The target is Probable N-acetyltransferase 14, and the binder is a minibinder of 77 residues.
Target sequence: MIIRLATFNDIPQILTLVSNVIPTMKAAGNFQWNDDYPNKEVFTKDIDLNQLWVAEIDRAVAGVAAITTDQDAEYAQAGLDITETAIVTHRLAVNINYQGRGVAAALLIQAEQEAIRRGINTLRIDTNIANQATQKLFPKLGYVLAGEISLDLRPGLRFLCYEKRINHN
Starting binder sequence: NEEEEEDKEIYKRALAYIIEKLKPDKVVNAYYRRVGDFLAIFLEYEKDGEEIKAIFLIDLDNDVEDPLNNLMGLEGQ

The predicted pose of the binder on its target:
């Protein structure tokens, strides 16, 4: 699959991808996403920061992730040192028509490539406790569960925070 | 060691299969890394005047006799 930075031309497909996964997330008890987040303005900012990545299969956007160094202060609740620079993956989503093809794994591997390129030793990600697919995938990629957190912007929801450390050279 | 040699042999077979299917005009770079349970294959190639970067995956954590049966990222459906 092609892995590349998103352009503004990708935004319509990304918004359609997100709108199609929200009902499935809600059916599984995951209410973190809605009509207000993530939205066009969020993805536009990600593109402006050169941090939004897409997986492309047959010229379709099969998945999206923001690969950032923007870390939530709440990660300290899991015992993580939030003053350490880390690659933090946000807004990971797979197109419902492209599940089971390694799309999420490929995007997280790209996050690891960005860490290597930038000399960053630590990768972090959080996921809703209702998301069983990510909880199975993250250990298979070498992530380790650090702990459960809450997010001030998502009151009443619980998240699991994961960390992977890598060596350079 | 035996794991590194086995990974390299899997990579060579998978890369040959990928190139046969994609039929690139030019291979710019190709390499692999083990990432957790996965063999990640990185390919940079040119096709129809475009430069393309792609990732392919093999899940090595299973009992499949031929690891290439677990190749992901090449099929478009």
């Amino acid at each position: 699959m092609i892995i590349r930075l998103a352009t503004f031309n990708d935004i319509p497909q990304i918004l359609t991808l997100v709108s199609n996964v929200i009902p499935t997330m809600k059916a599984a008890g995951n209410f973190q996403w809605n009509d207000d987040y993530p939205n066009k303005e969020v993805f536009t900012k990600d593109i402006d920061l050169n941090q939004l990545w897409v997986a492309e299969i047959d010229r379709a956007v099969a998945g999206v992730a923001a690969i950032t160094t923007d870390q939530d202060a709440e990660y300290a609740q899991a015992g993580l040192d939030i003053t350490e620079t880390a690659i933090v993956t946000h807004r990971l989503a797979v197109n419902i028509n492209y599940q089971g093809r390694g799309v999420a794994a490929a995007l997280l591997i790209q996050a690891e490539q960005e860490a290597i390129r930038r000399g960053i030793n630590t990768l972090r990600i959080d996921t809703n406790i209702a998301n069983q697919a990510t909880q199975k995938l993250f250990p298979k990629l070498g992530y380790v569960l650090a702990g459960e957190i809450s997010l001030d912007l998502r009151p009443g929801l619980r998240f699991l925070c994961y960390e992977k450390r890598i060596n350079h050279n | 060691n035996e794991e590194e040699e086995e990974d390299k042999e899997i990579y060579k077979r998978a890369l040959a299969y990928i190139i046969e299917k994609l039929k690139p005009d030019k291979v710019v770079n190709a390499y692999y890394r083990r990432v957790g349970d996965f063999l990640a294959i990185f390919l940079e190639y040119e096709k129809d005047g475009e430069e393309i970067k792609a990732i392919f995956l093999i899940d090595l954590d299973n009992d499949v006799e031929d690891p290439l049966n677990n190749l992901m990222g090449l099929e478009g459906q």
Every structure, contact and ranking described here was computed, and none was measured in a laboratory.

The first design made one edit to the starting binder, R33K. Predicted binding was reduced, so the starting binder remained the parent. Arg33 sat on the binder's first strand, where it was modelled in a salt bridge with the target's Glu112 and a hydrogen bond to the target's Gln113. Lys33 kept only slight contact with the target's Gln113 and Ile116. Lysine is also positively charged, but its single amine offers fewer ways to hydrogen-bond than arginine's broad guanidinium group, which may be why it did not hold both partners.

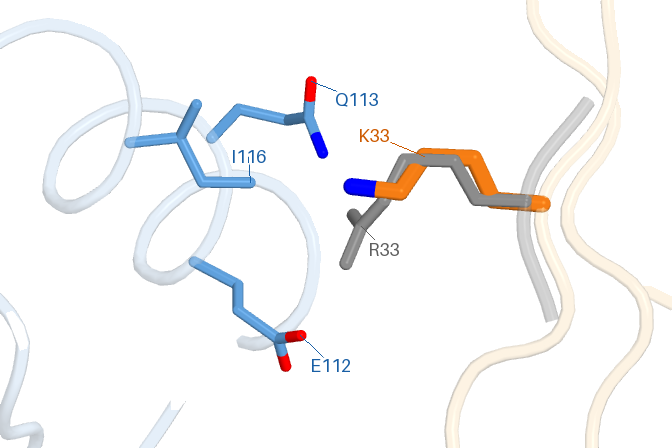
Close-up of R33K, with the old side chain in gray, the new one in orange and the target's Glu112, Gln113 and Ile116 in blue. These views use one predicted model apiece and draw its polar contacts as dashes; the discussion ignores those that don't recur across predictions.

The next design paired R33N with M72F, the second edit lying in a loop near the binder's C-terminus. It was inferior to the parent by a wide margin in the score, and neither edit was kept. Asn33 made no steady contact with the target, so the link to Glu112 was gone, while Phe72 still rested against the target's Arg101, as Met72 had. Two bonds elsewhere also disappeared from the model: Tyr31's to the target's Gln113 and the Lys53 backbone's to the target's Ile3. Asparagine is shorter than arginine and uncharged, which probably contributed, but the pair cannot show how much each edit cost.

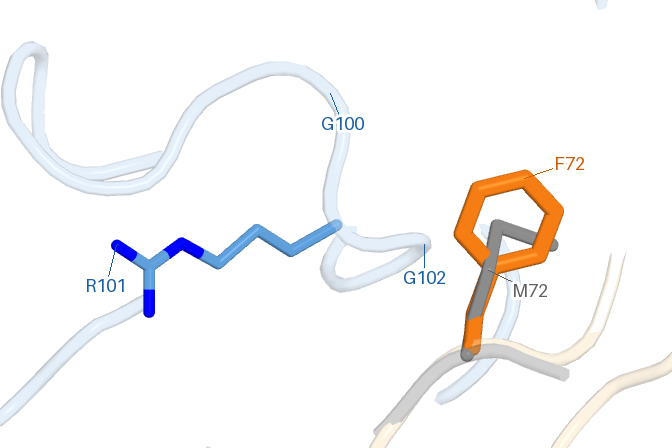
Close-up of M72F, with the target's Gly100, Arg101 and Gly102.

Y32H/A54S came next, with one edit on the first strand and one on the third. This design outperformed the parent in silico, so both edits were carried forward and it became the new parent. The contacts do not explain the gain. Residue 32 had no steady contact with the target either as tyrosine or as histidine, and residue 54 stayed only lightly in touch with the target's Met1, Ile2 and Ile3. The benefit belongs to the pair, since neither edit was tried alone.

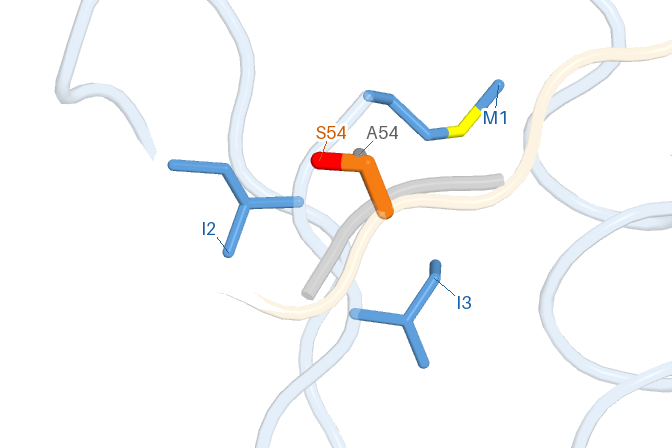
Close-up of A54S, with the target's Met1, Ile2 and Ile3.

On that parent, D37E/L74Y changed two loop positions. Predicted binding was reduced, and the parent stayed in place. Glu37 kept everything Asp37 had done with the target's Lys140: the backbone hydrogen bond, the close packing and the salt bridge. Tyr74 added a light touch on the target's Met1, where Leu74 had made no steady contact. What vanished was a salt bridge from the binder's Asp61 to the same Lys140. Glutamate's longer side chain may have crowded out that second acid, though the tyrosine's share in the result is unknown.

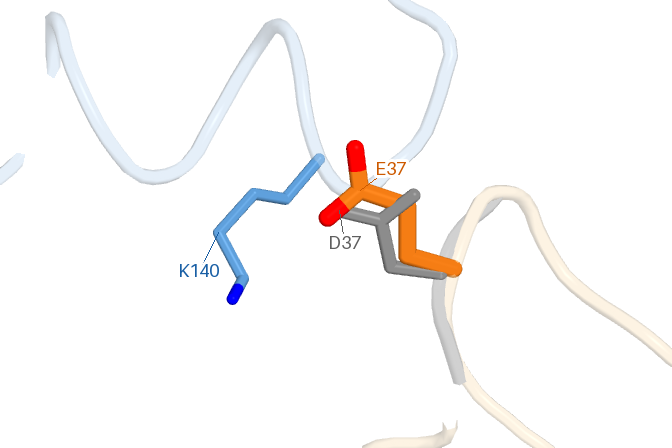
Close-up of D37E, with the target's Lys140.

A single edit, M72L, returned to the loop beside the target's Arg101. Predicted binding was essentially unchanged, and the parent kept its methionine. Both side chains packed against Arg101. Leucine and methionine are similar in size and both are hydrophobic, so a near-even result is unsurprising.

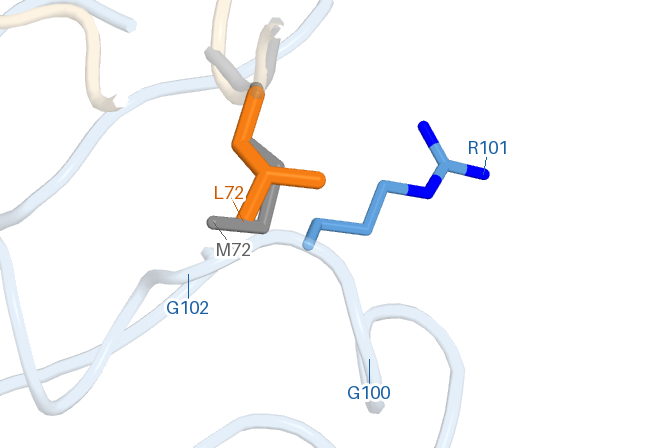
Close-up of M72L, with the target's Gly100, Arg101 and Gly102.

I52L/D59W placed two edits on the third strand. By the score it was level with the parent, and it was not adopted. Leu52 packed on the target's Ile2 just as Ile52 had, one greasy side chain standing in for another. Trp59 only grazed the target's Lys140, where Asp59 had formed a salt bridge, and the salt bridges from Asp37 and Asp61 to that lysine were lost too. The binder's Ile55 gained packing on the target's Ala106. That may have offset some of the loss, but the contacts do not settle it.

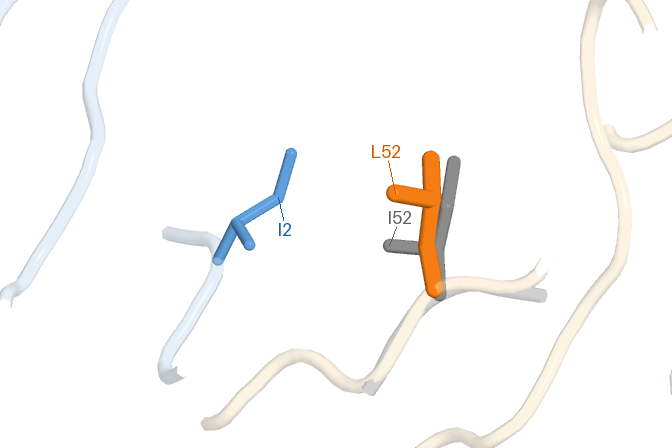
Close-up of I52L, with the target's Ile2.

F38M/F56K then changed the second and third strands. The pair was predicted to be strongly harmful, and the parent was retained. Phe38 had packed across the target's Leu137, Lys140 and Leu141; Met38 reached only Leu141. Lys56 lost the faint contact that Phe56 had made with the target's Met1, and the whole binder shifted in the model. Losing the flat aromatic ring at position 38 may have loosened this patch, but the two edits cannot be separated.

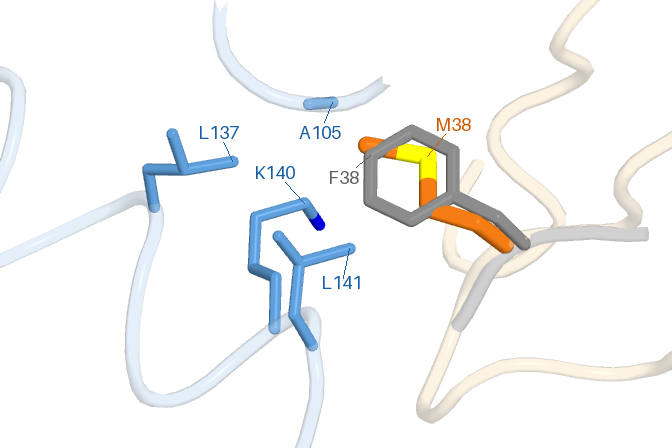
Close-up of F38M, with the target's Ala105, Leu137, Lys140 and Leu141.

R33L/E75D was the next pair. It underperformed the parent in silico by a large margin and was set aside. Leu33 made only slight contact with the target's Gln113, giving up the salt bridge and packing that Arg33 had with Glu112, and Tyr31 lost its hydrogen bond to Gln113. In the loop, Glu75 had packed on the target's Asp58 despite their like charges; Asp75 kept the unfavorable charge pairing without the packing. Leucine cannot pair with an acid, a likely part of the cost, though the pair was tested only together.

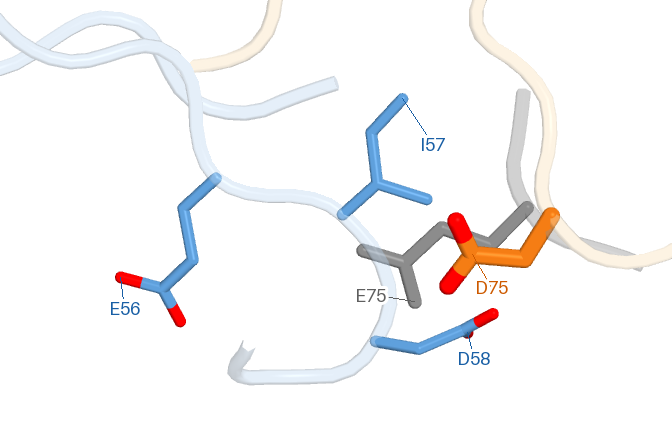
Close-up of E75D, with the target's Glu56, Ile57 and Asp58.

K53E/L57K altered two positions on the third strand. The design ranked far below the parent, which was kept. The model gave no binding pose that could be trusted, so the new contacts cannot be read. In the parent, Leu57 sat against the target's Gly102, Ala105, Ala106 and Ile109, a largely nonpolar surface. A charged lysine would be expected to fit poorly there, but the glutamate may also have contributed.

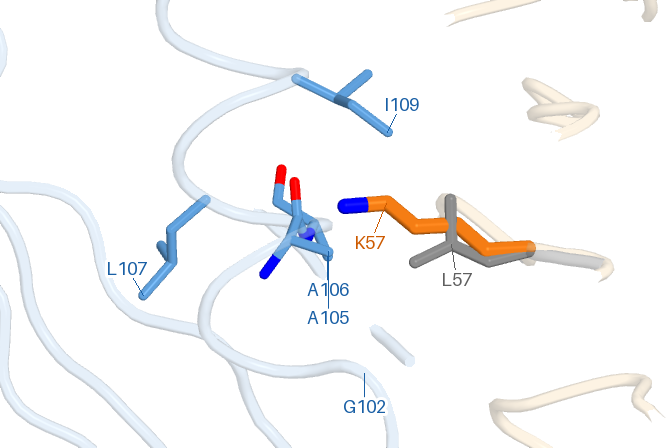
Close-up of L57K, laid onto the earlier design's pose, with the target's Gly102, Ala105, Ala106, Leu107 and Ile109.

R33S/K53Q touched the first and third strands. Predicted binding came out about even, and neither edit was carried forward. Ser33 had no steady contact with the target, so all of Arg33's interactions were lost. Gln53 kept the backbone hydrogen bond to the target's Ile3, which does not depend directly on the side chain. Ile55 gained packing on the target's Ala106, possibly making up for some of the loss. Arg33 therefore did not look indispensable in every setting.

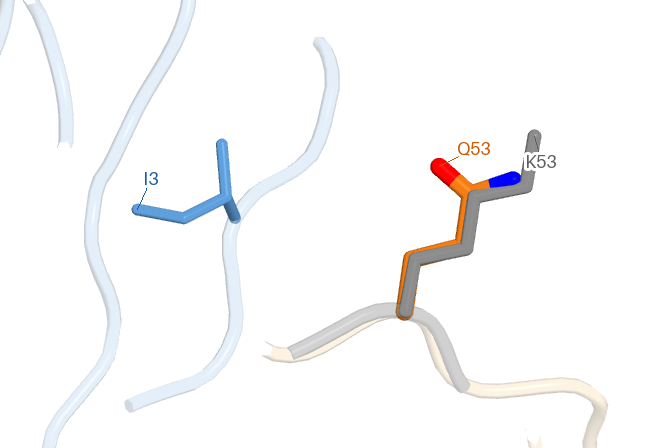
Close-up of K53Q, with the target's Ile3.

L57K/D61N brought lysine to position 57 again, now with an edit in a nearby loop. It was predicted to be severely harmful, and the parent stood. Again no dependable pose emerged. The parent's Leu57 had its nonpolar packing to lose, and its Asp61 a salt bridge with the target's Lys140; asparagine carries no charge to replace the latter. Burying lysine's charge is a plausible shared problem in both designs with L57K, although neither isolates it.

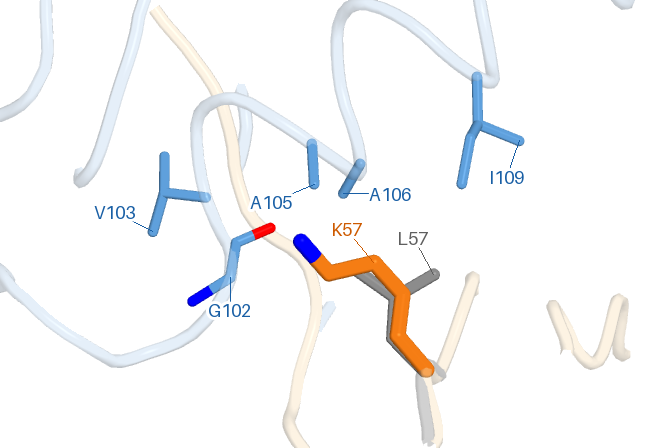
Close-up of L57K, laid onto the earlier design's pose, with the target's Gly102, Val103, Ala105, Ala106 and Ile109.

K53Y was tried alone on the third strand. Predicted binding was improved, so the edit was kept and this design became the parent. Lys53 had contributed only its backbone hydrogen bond to the target's Ile3. Tyr53 retained that bond, packed on the target's Ile3 and Gln110, and formed a hydrogen bond to Gln110. Tyrosine has both an aromatic ring and a polar hydroxyl, which probably suits this mixed surface.

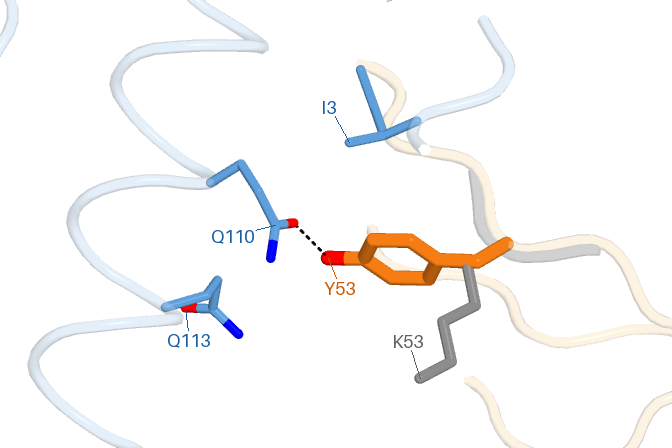
Close-up of K53Y, with the target's Ile3, Gln110 and Gln113.

F38Y revisited the second strand. The edit was predicted to be harmless, with no clear gain, and Phe38 stayed. Tyr38 packed on the target's Leu137, Lys140 and Leu141, as phenylalanine had. Keeping the aromatic ring seems to have been enough to preserve the contact.

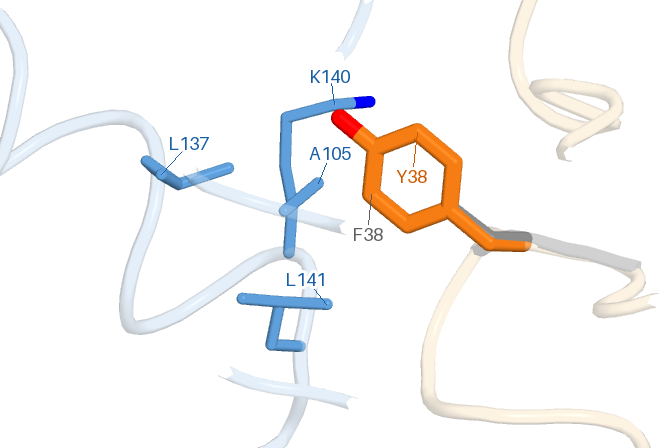
Close-up of F38Y, with the target's Ala105, Leu137, Lys140 and Leu141.

F42V/I52T changed one residue on each of the second and third strands. The score placed it far behind the parent, and both edits were dropped. The parent's Phe42 packed on the target's Ile109 and Gln113, and its Ile52 on the target's Ile2, but the variant gave no reliable pose to compare. Valine is smaller than phenylalanine, and threonine is more polar than isoleucine, so lost hydrophobic contact is a reasonable guess, with the blame undivided.

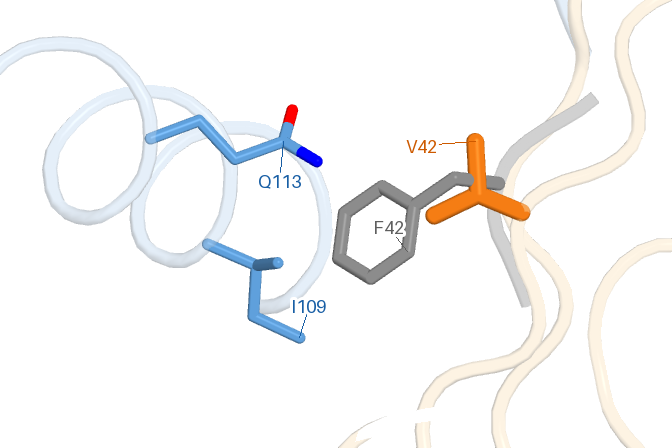
Close-up of F42V, with the target's Ile109 and Gln113.

G76E lay in the loop near the C-terminus. Predicted binding was about the same, and the edit was not taken up. Gly76 had made a backbone hydrogen bond with the target's Asp58; Glu76 made no steady contact. Neighboring Glu75 gained packing on the target's Ile57, which may have balanced the loss.

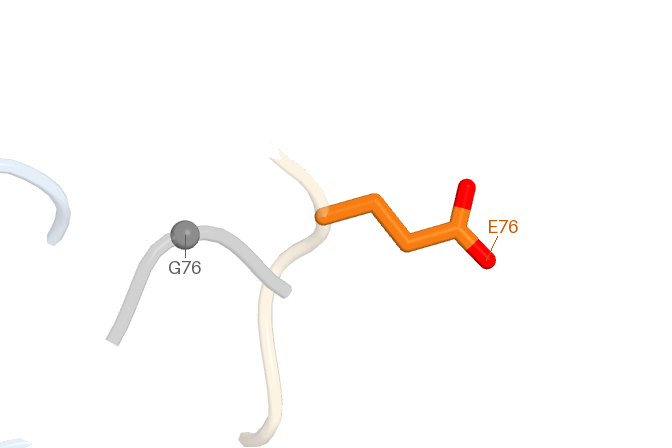
Close-up of G76E, with the old binder laid onto the new pose and no target residue near enough to be drawn.

The best design overall was therefore the one carrying Y32H, A54S and K53Y. It ranked far better than the starting binder in the predictions, with a confidently modelled interface.
Final binder sequence: NEEEEEDKEIYKRALAYIIEKLKPDKVVNAYHRRVGDFLAIFLEYEKDGEEIYSIFLIDLDNDVEDPLNNLMGLEGQ

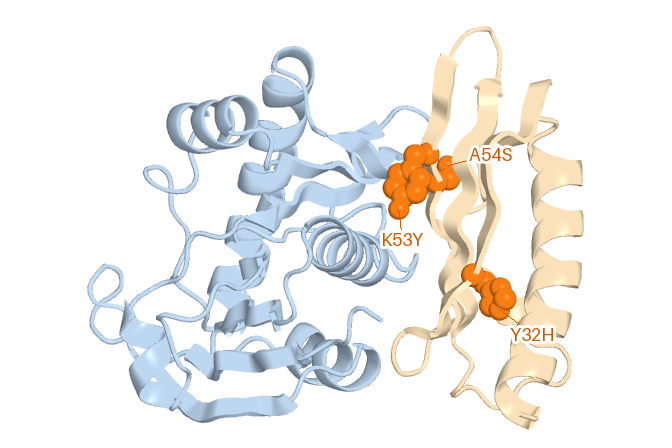
The whole final complex, with the target in pale blue, the binder in pale orange and the side chains that differ from the start as orange spheres.

For this target, the predictions favor a hydrophobic center with polar and charged contacts around it. Leu57 lies against Gly102, Ala105, Ala106 and Ile109, and lysine there is best avoided: both designs containing it fell far behind, though each had a second edit. Position 38 favors an aromatic side chain, phenylalanine or tyrosine, against Leu137, Lys140 and Leu141. Phe42 and Ile52 appear worth keeping large and hydrophobic; leucine was tolerated at 52 alongside D59W, while the warning against smaller or more polar choices rests on one paired design.

At position 53, tyrosine is favored for reaching Ile3 and Gln110. Arginine is the safest choice at 33, facing Glu112 and Gln113: lysine alone was worse, and asparagine and leucine did badly in pairs, yet serine with K53Q broke even. Methionine and leucine both suit position 72, beside Arg101. Acids at 37, 59 and 61 can pair with Lys140, but their value is less certain, because D59W with I52L cost nothing overall even as those salt bridges disappeared. The gain from Y32H/A54S is best treated as a joint effect without a clear cause.